# Side-chain replacements in a minibinder for an ArnR1-like protein

The target is an ArnR1-like winged helix-turn-helix domain-containing protein from a Nitrososphaerota archaeon, and the sequence used may be just one of its domains. The site is mostly helical, with nonpolar side chains bordered by charged ones.

Target sequence: MIRRSKLEVFMDIMKVVAEEREMRRTRIMYKANLAWKVLNEALDSMEKRGMLQSEETPSGVFVKLTPTGKEILDRFCEVESVFVERTDAAIQLMYPTTKMNALR

Starting sequence of the 84-residue minibinder: DEEEEEEKIKKEVIKELVKKLKIMAKKLKEIYKLMSGGDEDNYDKFKEYLSDKLEKKIKNIKDIESLLKAEVELRQALEKFLKL

A model of the two together, with the target as the first chain:
């Protein structure tokens, strides 16, 4: 895929922010591999939905997941697990047991 | 004999994939509710859309390609209803 969907971008951002308690926008941009405009549009949309929030500190403005955001991320990781298992099953059907053994 | 065993394996995998599609649909409904801020009317519409789409796909399942397309369509329905 040349371009991630908006939902995929949201999930990538949430995964990145979850790595640390809070994170600056520029660090999120680099770790999620996003253009600055795309990142800020996504962050604004996600904040409006209550998925994350900006926190002002003496050292600057940081982004962190809300409790709702953590729950959403957990549900998506569960969905992704179903996705992976489904792909593996489809591969097994396309390569019957006899052919699978030959590939090993 | 090998062809019969292979066909039985295919049917079992398709059956398992249908179960996983139903689980996926249930979790997508949960995600929608969390991301939409609890809009009950749109949530009911999303639930109905997913259930109808899933039922139609399961009824016409012929091969793995159809199952994979159903998975993509369910995910895209979530994005559409969230207006992403």
């Amino acid at each position: 895929m040349i371009r991630r969907s908006k939902l995929e971008v949201f999930m990538d951002i949430m995964k990145v922010v979850a790595e640390e308690r809070e994170m600056r926008r520029t660090r999120i941009m680099y770790k999620a591999n996003l253009a600055w405009k795309v990142l800020n549009e996504a962050l604004d949309s996600m904040e409006k939905r209550g998925m994350l929030q900006s926190e002002e500190t003496p050292s600057g403005v940081f982004v962190k997941l809300t409790p709702t955001g953590k729950e959403i991320l957990d549900r998506f990781c569960e969905v992704e697990s179903v996705f992976v298992e489904r792909t593996d099953a489809a591969i097994q059907l396309m390569y019957p047991t006899t052919k699978m053994n030959a590939l090993r | 004999d090998e062809e019969e065993e292979e066909e039985k394996i295919k049917k079992e995998v398709i059956k398992e994939l249908v179960k996983k599609l139903k689980i996926m649909a249930k979790k997508l409904k949960e995600i929608y509710k969390l991301m939409s801020g609890g809009d009950e009317d749109n949530y009911d519409k999303f639930k109905e859309y997913l259930s109808d789409k899933l039922e139609k796909k399961i009824k016409n399942i012929k091969d793995i390609e159809s199952l994979l397309k159903a998975e993509v369509e369910l995910r895209q329905a979530l994005e559409k209803f969230l207006k992403l």

Every structure and outcome here is computed, and none comes from a binding measurement. Each design is compared with the parent sequence, meaning the best one so far. Replacements are always in the binder, which meets the target mainly through helices 1 and 3.

## E6V + I31V

In binder helix 1, E6 has no steady target contact, while I31 rests against target R75 and F76. What happens when both become valine?

Computed binding goes down, and the parent sequence stays. V6 makes no steady contact, V31 touches only R75, and binder L78 also loses target F76. Poorer packing around that aromatic ring may contribute, but the two replacements cannot be separated.

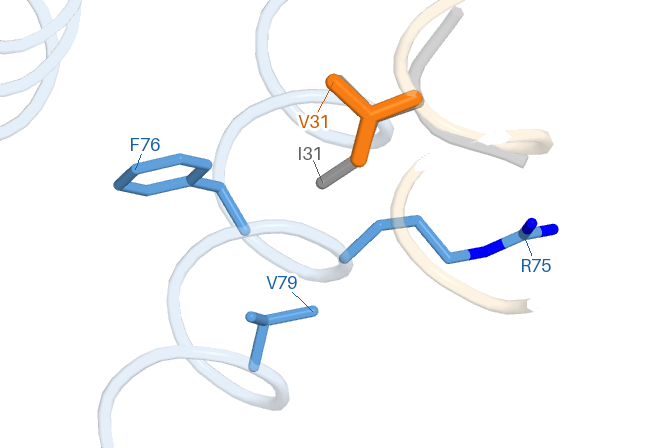
I31V beside target R75, F76 and V79, with the old side chain in gray, the new one in orange and target residues in blue. Here and below, any dashes link polar atoms that lie close in one sampled model; a bond that most other predictions lack is treated as absent in the text.

## L34E

Binder L34, in helix 1, packs against target E71 and I72. How does a glutamate fare there?

It brings a large predicted loss and is discarded. E34 still touches I72 and forms a salt bridge with target R75, but it sits close to the negative charge of target E71. Repulsion and the cost of shielding a carboxylate from water probably outweigh the new ion pair.

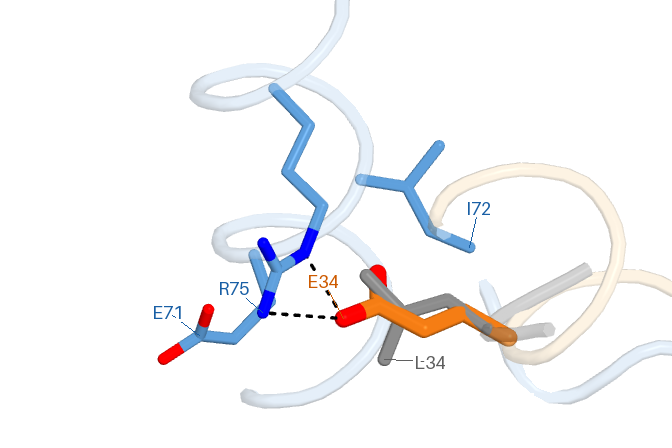
L34E with target E71, I72 and R75.

## I64M + V72K

In binder helix 3, I64 contacts target A90 and L93, and V72 has no steady partner. What do methionine and lysine do in their places?

Computed binding goes up, and this design becomes the parent sequence. M64 lies against target F83, while K72 has no steady contact. Binder M24 gains target V82, although binder L78 loses target L7 and F76. Flexible methionine may suit the aromatic ring, and lysine may suit an exposed position, but neither is tested alone.

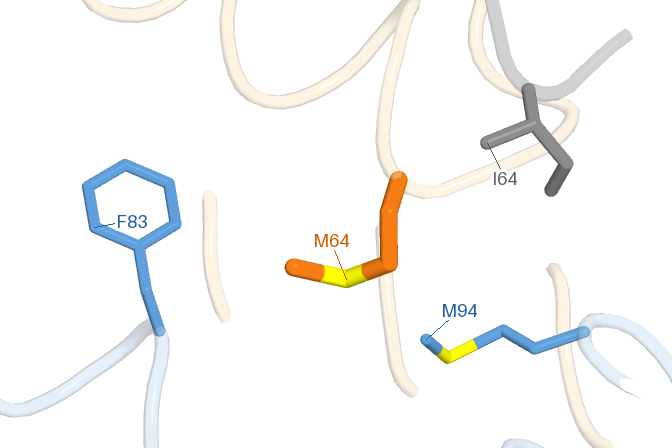
I64M near target F83 and M94, with the old binder laid onto the new pose.

## V13I + E30K

In helix 1, binder V13 touches target L93, and binder E30 packs against target R75 and forms a salt bridge with it. What follows from enlarging the first and reversing the charge of the second?

The result is a predicted loss, so neither is kept. I13 reaches target A90 as well as L93, but K30 has no steady contact. The pose shifts, binder M24 loses target V82 and F83, and the salt bridge from binder R75 to target E8 disappears. Facing an arginine with a lysine is a plausible cause, though the pair leaves this open.

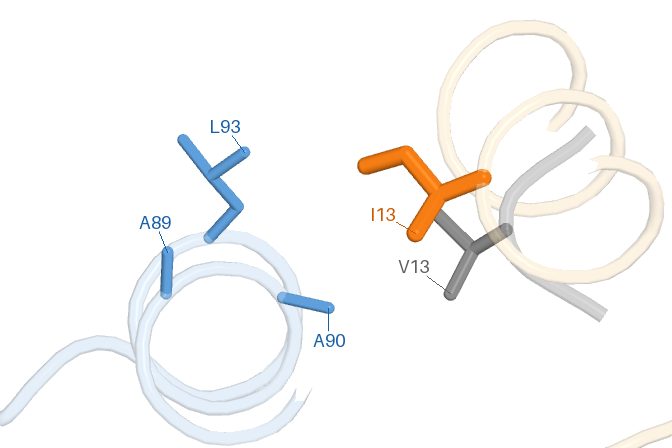
V13I with target A89, A90 and L93.

## I23K + M64L

Binder I23, in helix 1, only grazes target V82, while binder M64 rests on target F83. Where do lysine and leucine take the design?

Computed binding goes down, and the parent sequence is retained. K23 has no steady contact, and L64 meets target A90, L93 and M94 in place of F83. Contact with F83 may be the more valuable kind, although the lysine could also be responsible.

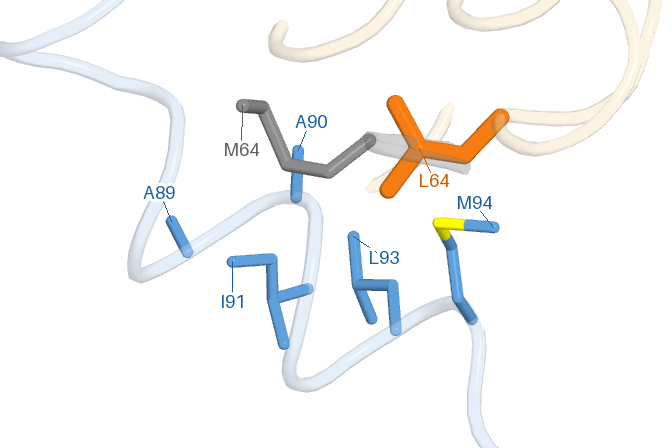
M64L among target A89, A90, I91, L93 and M94, with the old binder laid onto the new pose.

## I9K

Binder I9, early in helix 1, has no steady target contact at this stage. Does a lysine there matter?

Computed binding is about the same, and the replacement is not adopted. K9 also finds no steady partner, which probably explains why a charge is tolerated. Binder E71 loses its contact with target F83 at no evident cost.

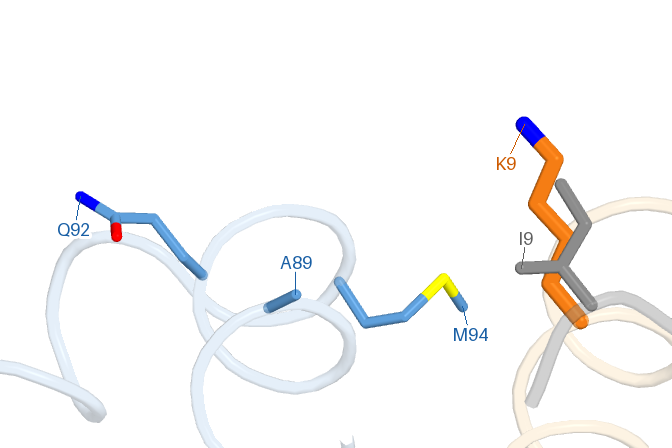
I9K near target A89, Q92 and M94.

## M24I

Binder M24, in the middle of helix 1, sits against target V79, V82 and F83. What is the effect of isoleucine?

It gives a predicted gain and joins the parent sequence. I24 touches the same residues, and binder I9 now reaches target L93. A branched, less flexible side chain may fit this nonpolar patch more snugly, though the contacts alone do not settle the reason.

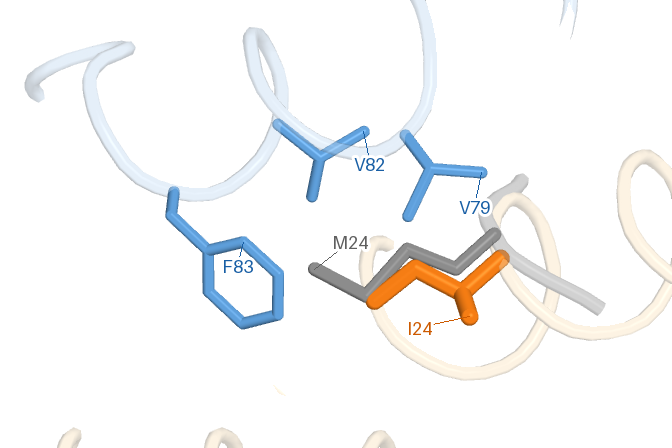
M24I against target V79, V82 and F83.

## I23R

Binder I23 makes only glancing contact with target V82. What does an arginine bring?

Predicted binding is essentially level, so I23 stays. R23 forms a salt bridge with target E85, while binder V13 loses target L93. An ion pair at the interface edge competes with water and may add little. This tolerance of a positive charge hints that M64L was the costlier half of I23K + M64L.

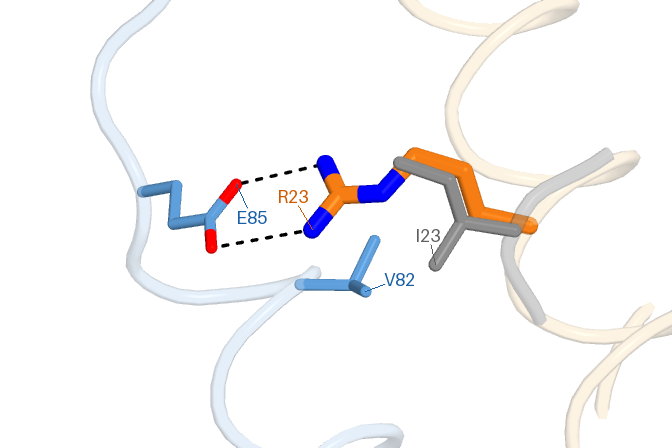
I23R with target V82 and E85.

## E71Q + L78W

In helix 3, binder E71 lies against target V79 and F83, and binder L78 touches target L7. How does the interface respond to glutamine and tryptophan?

Computed binding goes down sharply, and both are dropped. Q71 hydrogen-bonds to the backbone of target S81 and touches V82, while W78 contacts target L7 and F83. The pose shifts: binder I9 and V13 leave target L93, binder K20 loses its hydrogen bond to the target V82 backbone, and helix 1 meets target M94, Y95 and L103. The bulky tryptophan may force this rearrangement, but its role is not isolated.

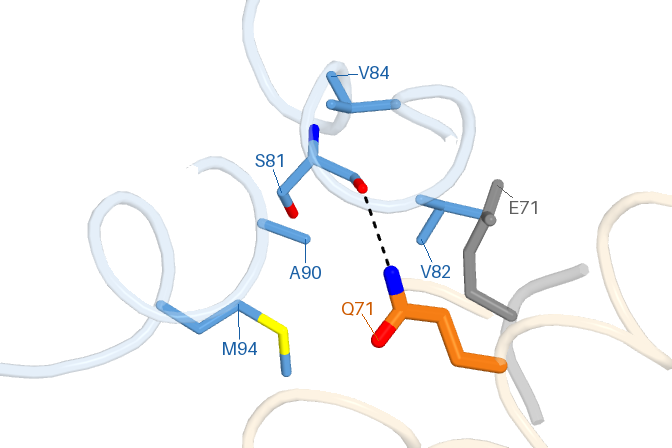
E71Q with target S81, V82, V84, A90 and M94, with the old binder laid onto the new pose.

## E16D

Binder E16, in helix 1, touches T87 in a target loop. What if the acid is one carbon shorter?

There is no clear predicted change, and the parent sequence keeps E16. D16 only brushes T87, suggesting that this peripheral contact contributes little.

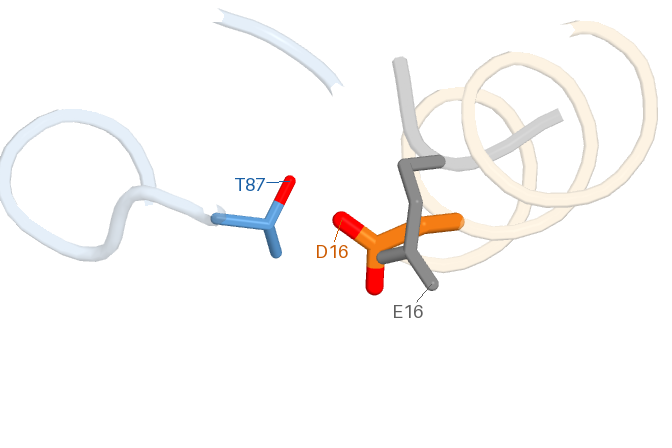
E16D beside target T87.

## V13I

Binder V13 now contacts target A89 and L93. What does isoleucine do on its own?

Computed binding holds about steady, and V13 is retained. I13 keeps L93 but not A89, so the position seems to accept either branched side chain. That points to E30K as the likelier cause of the earlier paired loss, although the parent sequence has changed since then.

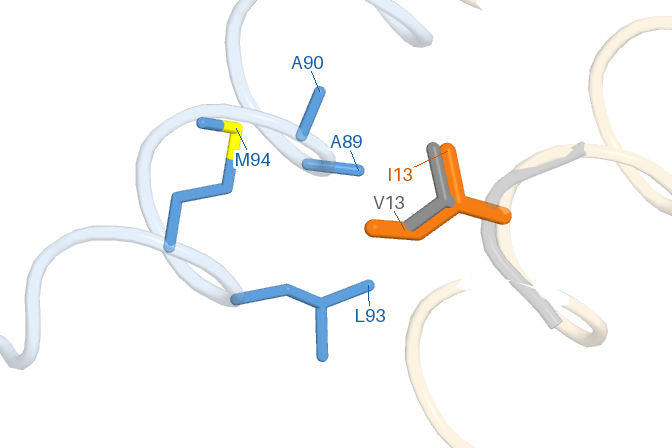
V13I near target A89, A90, L93 and M94.

## R75E

Binder R75, in helix 3, packs against target L7 and forms a salt bridge with target E8. What comes of reversing its charge?

A large predicted loss rules the design out. E75 has no steady contact, and binder K20 loses its hydrogen bonds to the target backbone at V82 and E85, though it gains a salt bridge with E85. Glutamate is probably too short to cover L7 and is likely repelled by E8.

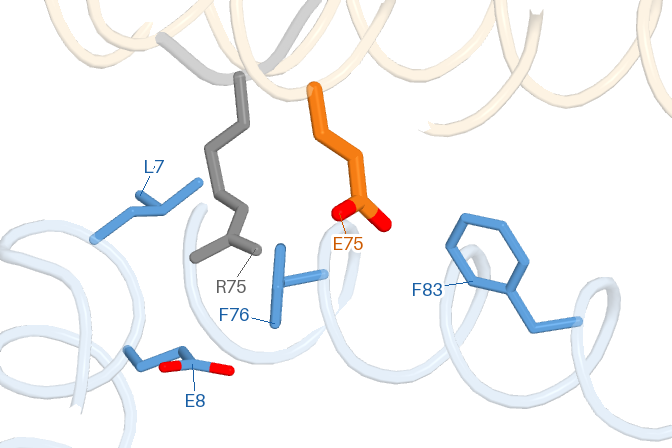
R75E with target L7, E8, F76 and F83.

## K20E + E79D

Binder K20, in helix 1, touches target V82 and hydrogen-bonds to the backbone of V82 and E85. Binder E79, in helix 3, hydrogen-bonds to target S5 and rests on L7. How do glutamate and aspartate perform in these roles?

Computed binding goes down steeply, leaving the parent sequence in place. The pose shifts, E20 merely grazes target V82 and R86, and D79 keeps L7 without the bond to S5. Glutamate cannot donate hydrogen bonds to backbone carbonyls as lysine does, and aspartate may fall short of the serine. Either or both could explain the result.

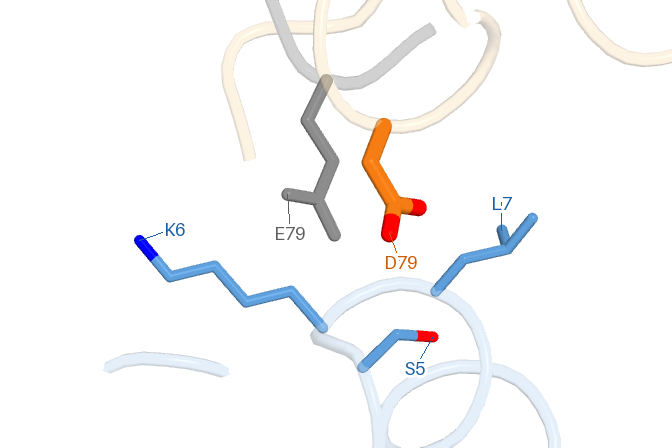
E79D beside target S5, K6 and L7.

## I31E

Binder I31 lies against target R75 and F76. What happens with a glutamate next to this arginine and aromatic ring?

The predicted loss is large, and the design is set aside. No reliable pose emerges, so new contacts cannot be described. Burying a charge against F76 probably costs more than any attraction to target R75 returns.

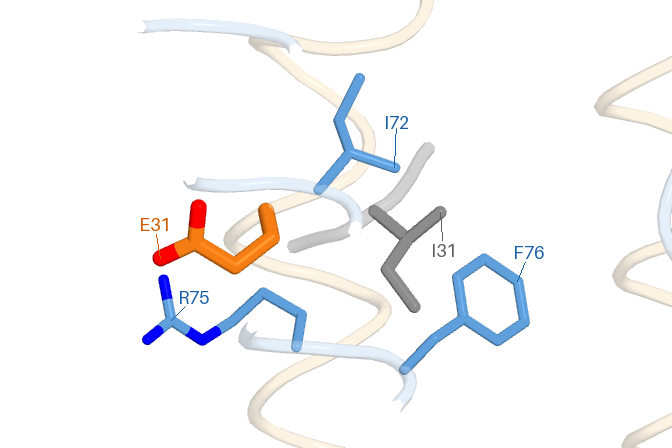
I31E near target I72, R75 and F76, with the variant laid onto the earlier design's pose.

## E71D + R75K

Binder E71 contacts target V79 and F83, and binder R75 engages target L7 and E8. What is the effect of shortening both while keeping their charges?

Computed binding goes far down, and neither is carried forward. The complex has no trustworthy pose. Reach and shape evidently matter beyond charge at one or both positions, perhaps because these side chains also cover nonpolar surface.

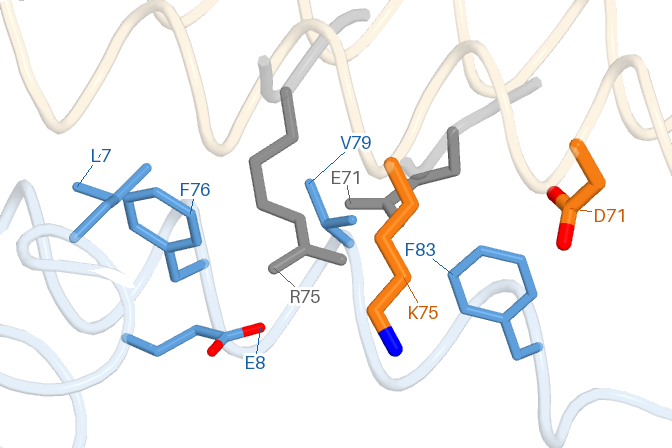
E71D + R75K with target L7, E8, F76, V79 and F83, with the variant laid onto the earlier design's pose.

## I31A

Binder I31 covers target R75 and F76 with a branched side chain. What happens when only a methyl group is left?

Predicted binding is about unchanged, so the parent sequence stands. A31 still touches both residues, binder L28 and L78 gain contact with target F76, and binder M35 loses target L7. Neighbors appear to compensate for the missing bulk. Smaller size alone therefore does not explain the E6V + I31V result.

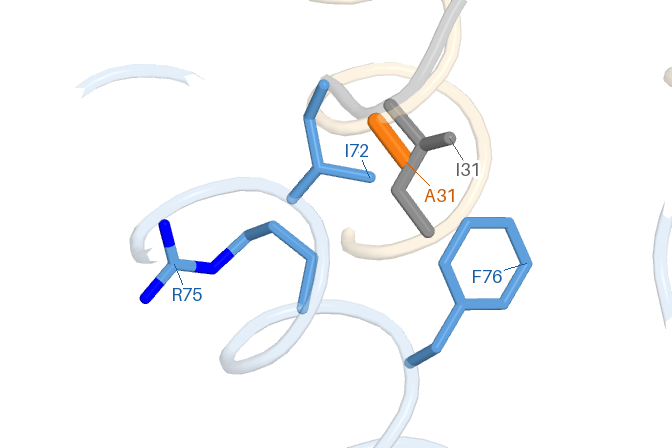
I31A with target I72, R75 and F76.

## I24N

Binder I24 nestles against target V79, V82 and F83. How does asparagine, similar in size but polar, compare?

It produces a large predicted loss and is not kept. N24 retains V79 and V82 and hydrogen-bonds to target S81, but loses F83. The pose shifts, and binder K20 lets go of target V82. The new hydrogen bond apparently cannot repay the loss of nonpolar packing.

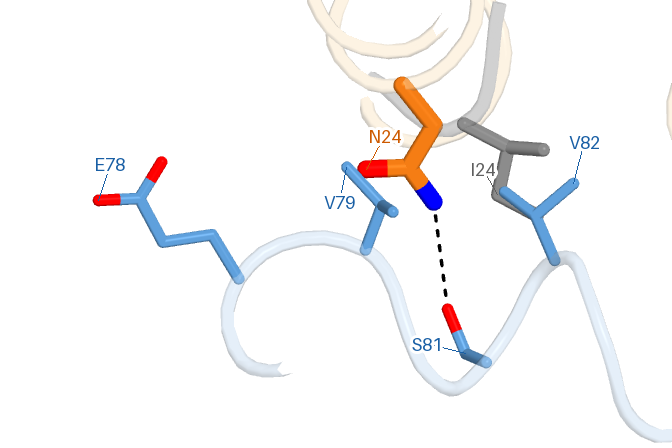
I24N with target E78, V79, S81 and V82, with the old binder laid onto the new pose.

## The resulting design

The best design carries M24I + I64M + V72K. It shows a large predicted gain over the start, and its interface is modelled with confidence.

Final sequence: DEEEEEEKIKKEVIKELVKKLKIIAKKLKEIYKLMSGGDEDNYDKFKEYLSDKLEKKIKNIKDMESLLKAEKELRQALEKFLKL

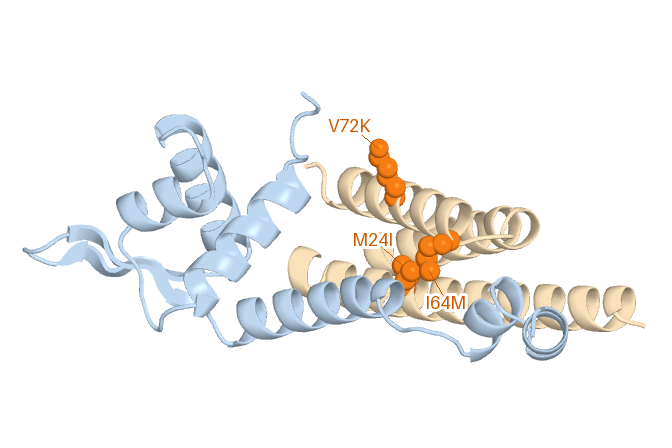
The final complex, with the target in pale blue, the binder in pale orange and side chains that differ from the start as orange spheres.

## What this target wants from a binder

The predictions favor nonpolar side chains along binder helix 1: isoleucine at 24 against target V79, V82 and F83, leucine at 34 against target I72, and isoleucine or alanine at 31 against target F76. Binder M35 and L84 cover the patch around target L7 and F10, and binder L67 and L68 meet target F83, though none of these is varied. Methionine at 64 with lysine at 72 is favored as a pair, although neither has a steady target contact in the final model.

Long charged side chains appear to secure the edges. The clearest case is binder R75 with target L7 and E8. Evidence from paired replacements also supports binder K20 at the target V82 and E85 backbone, binder E30 with target R75, binder E71 over target V79 and F83, and binder E79 with target S5. Binder positions 9, 13, 16 and 23 tolerate the single replacements tried.

The predictions disfavor asparagine at binder position 24 and glutamate at 31, 34 or 75, and, less certainly, shorter charged side chains at 71, 75 and 79 or tryptophan at 78. A new salt bridge or hydrogen bond is not expected to make up for disturbing the nonpolar center of the interface.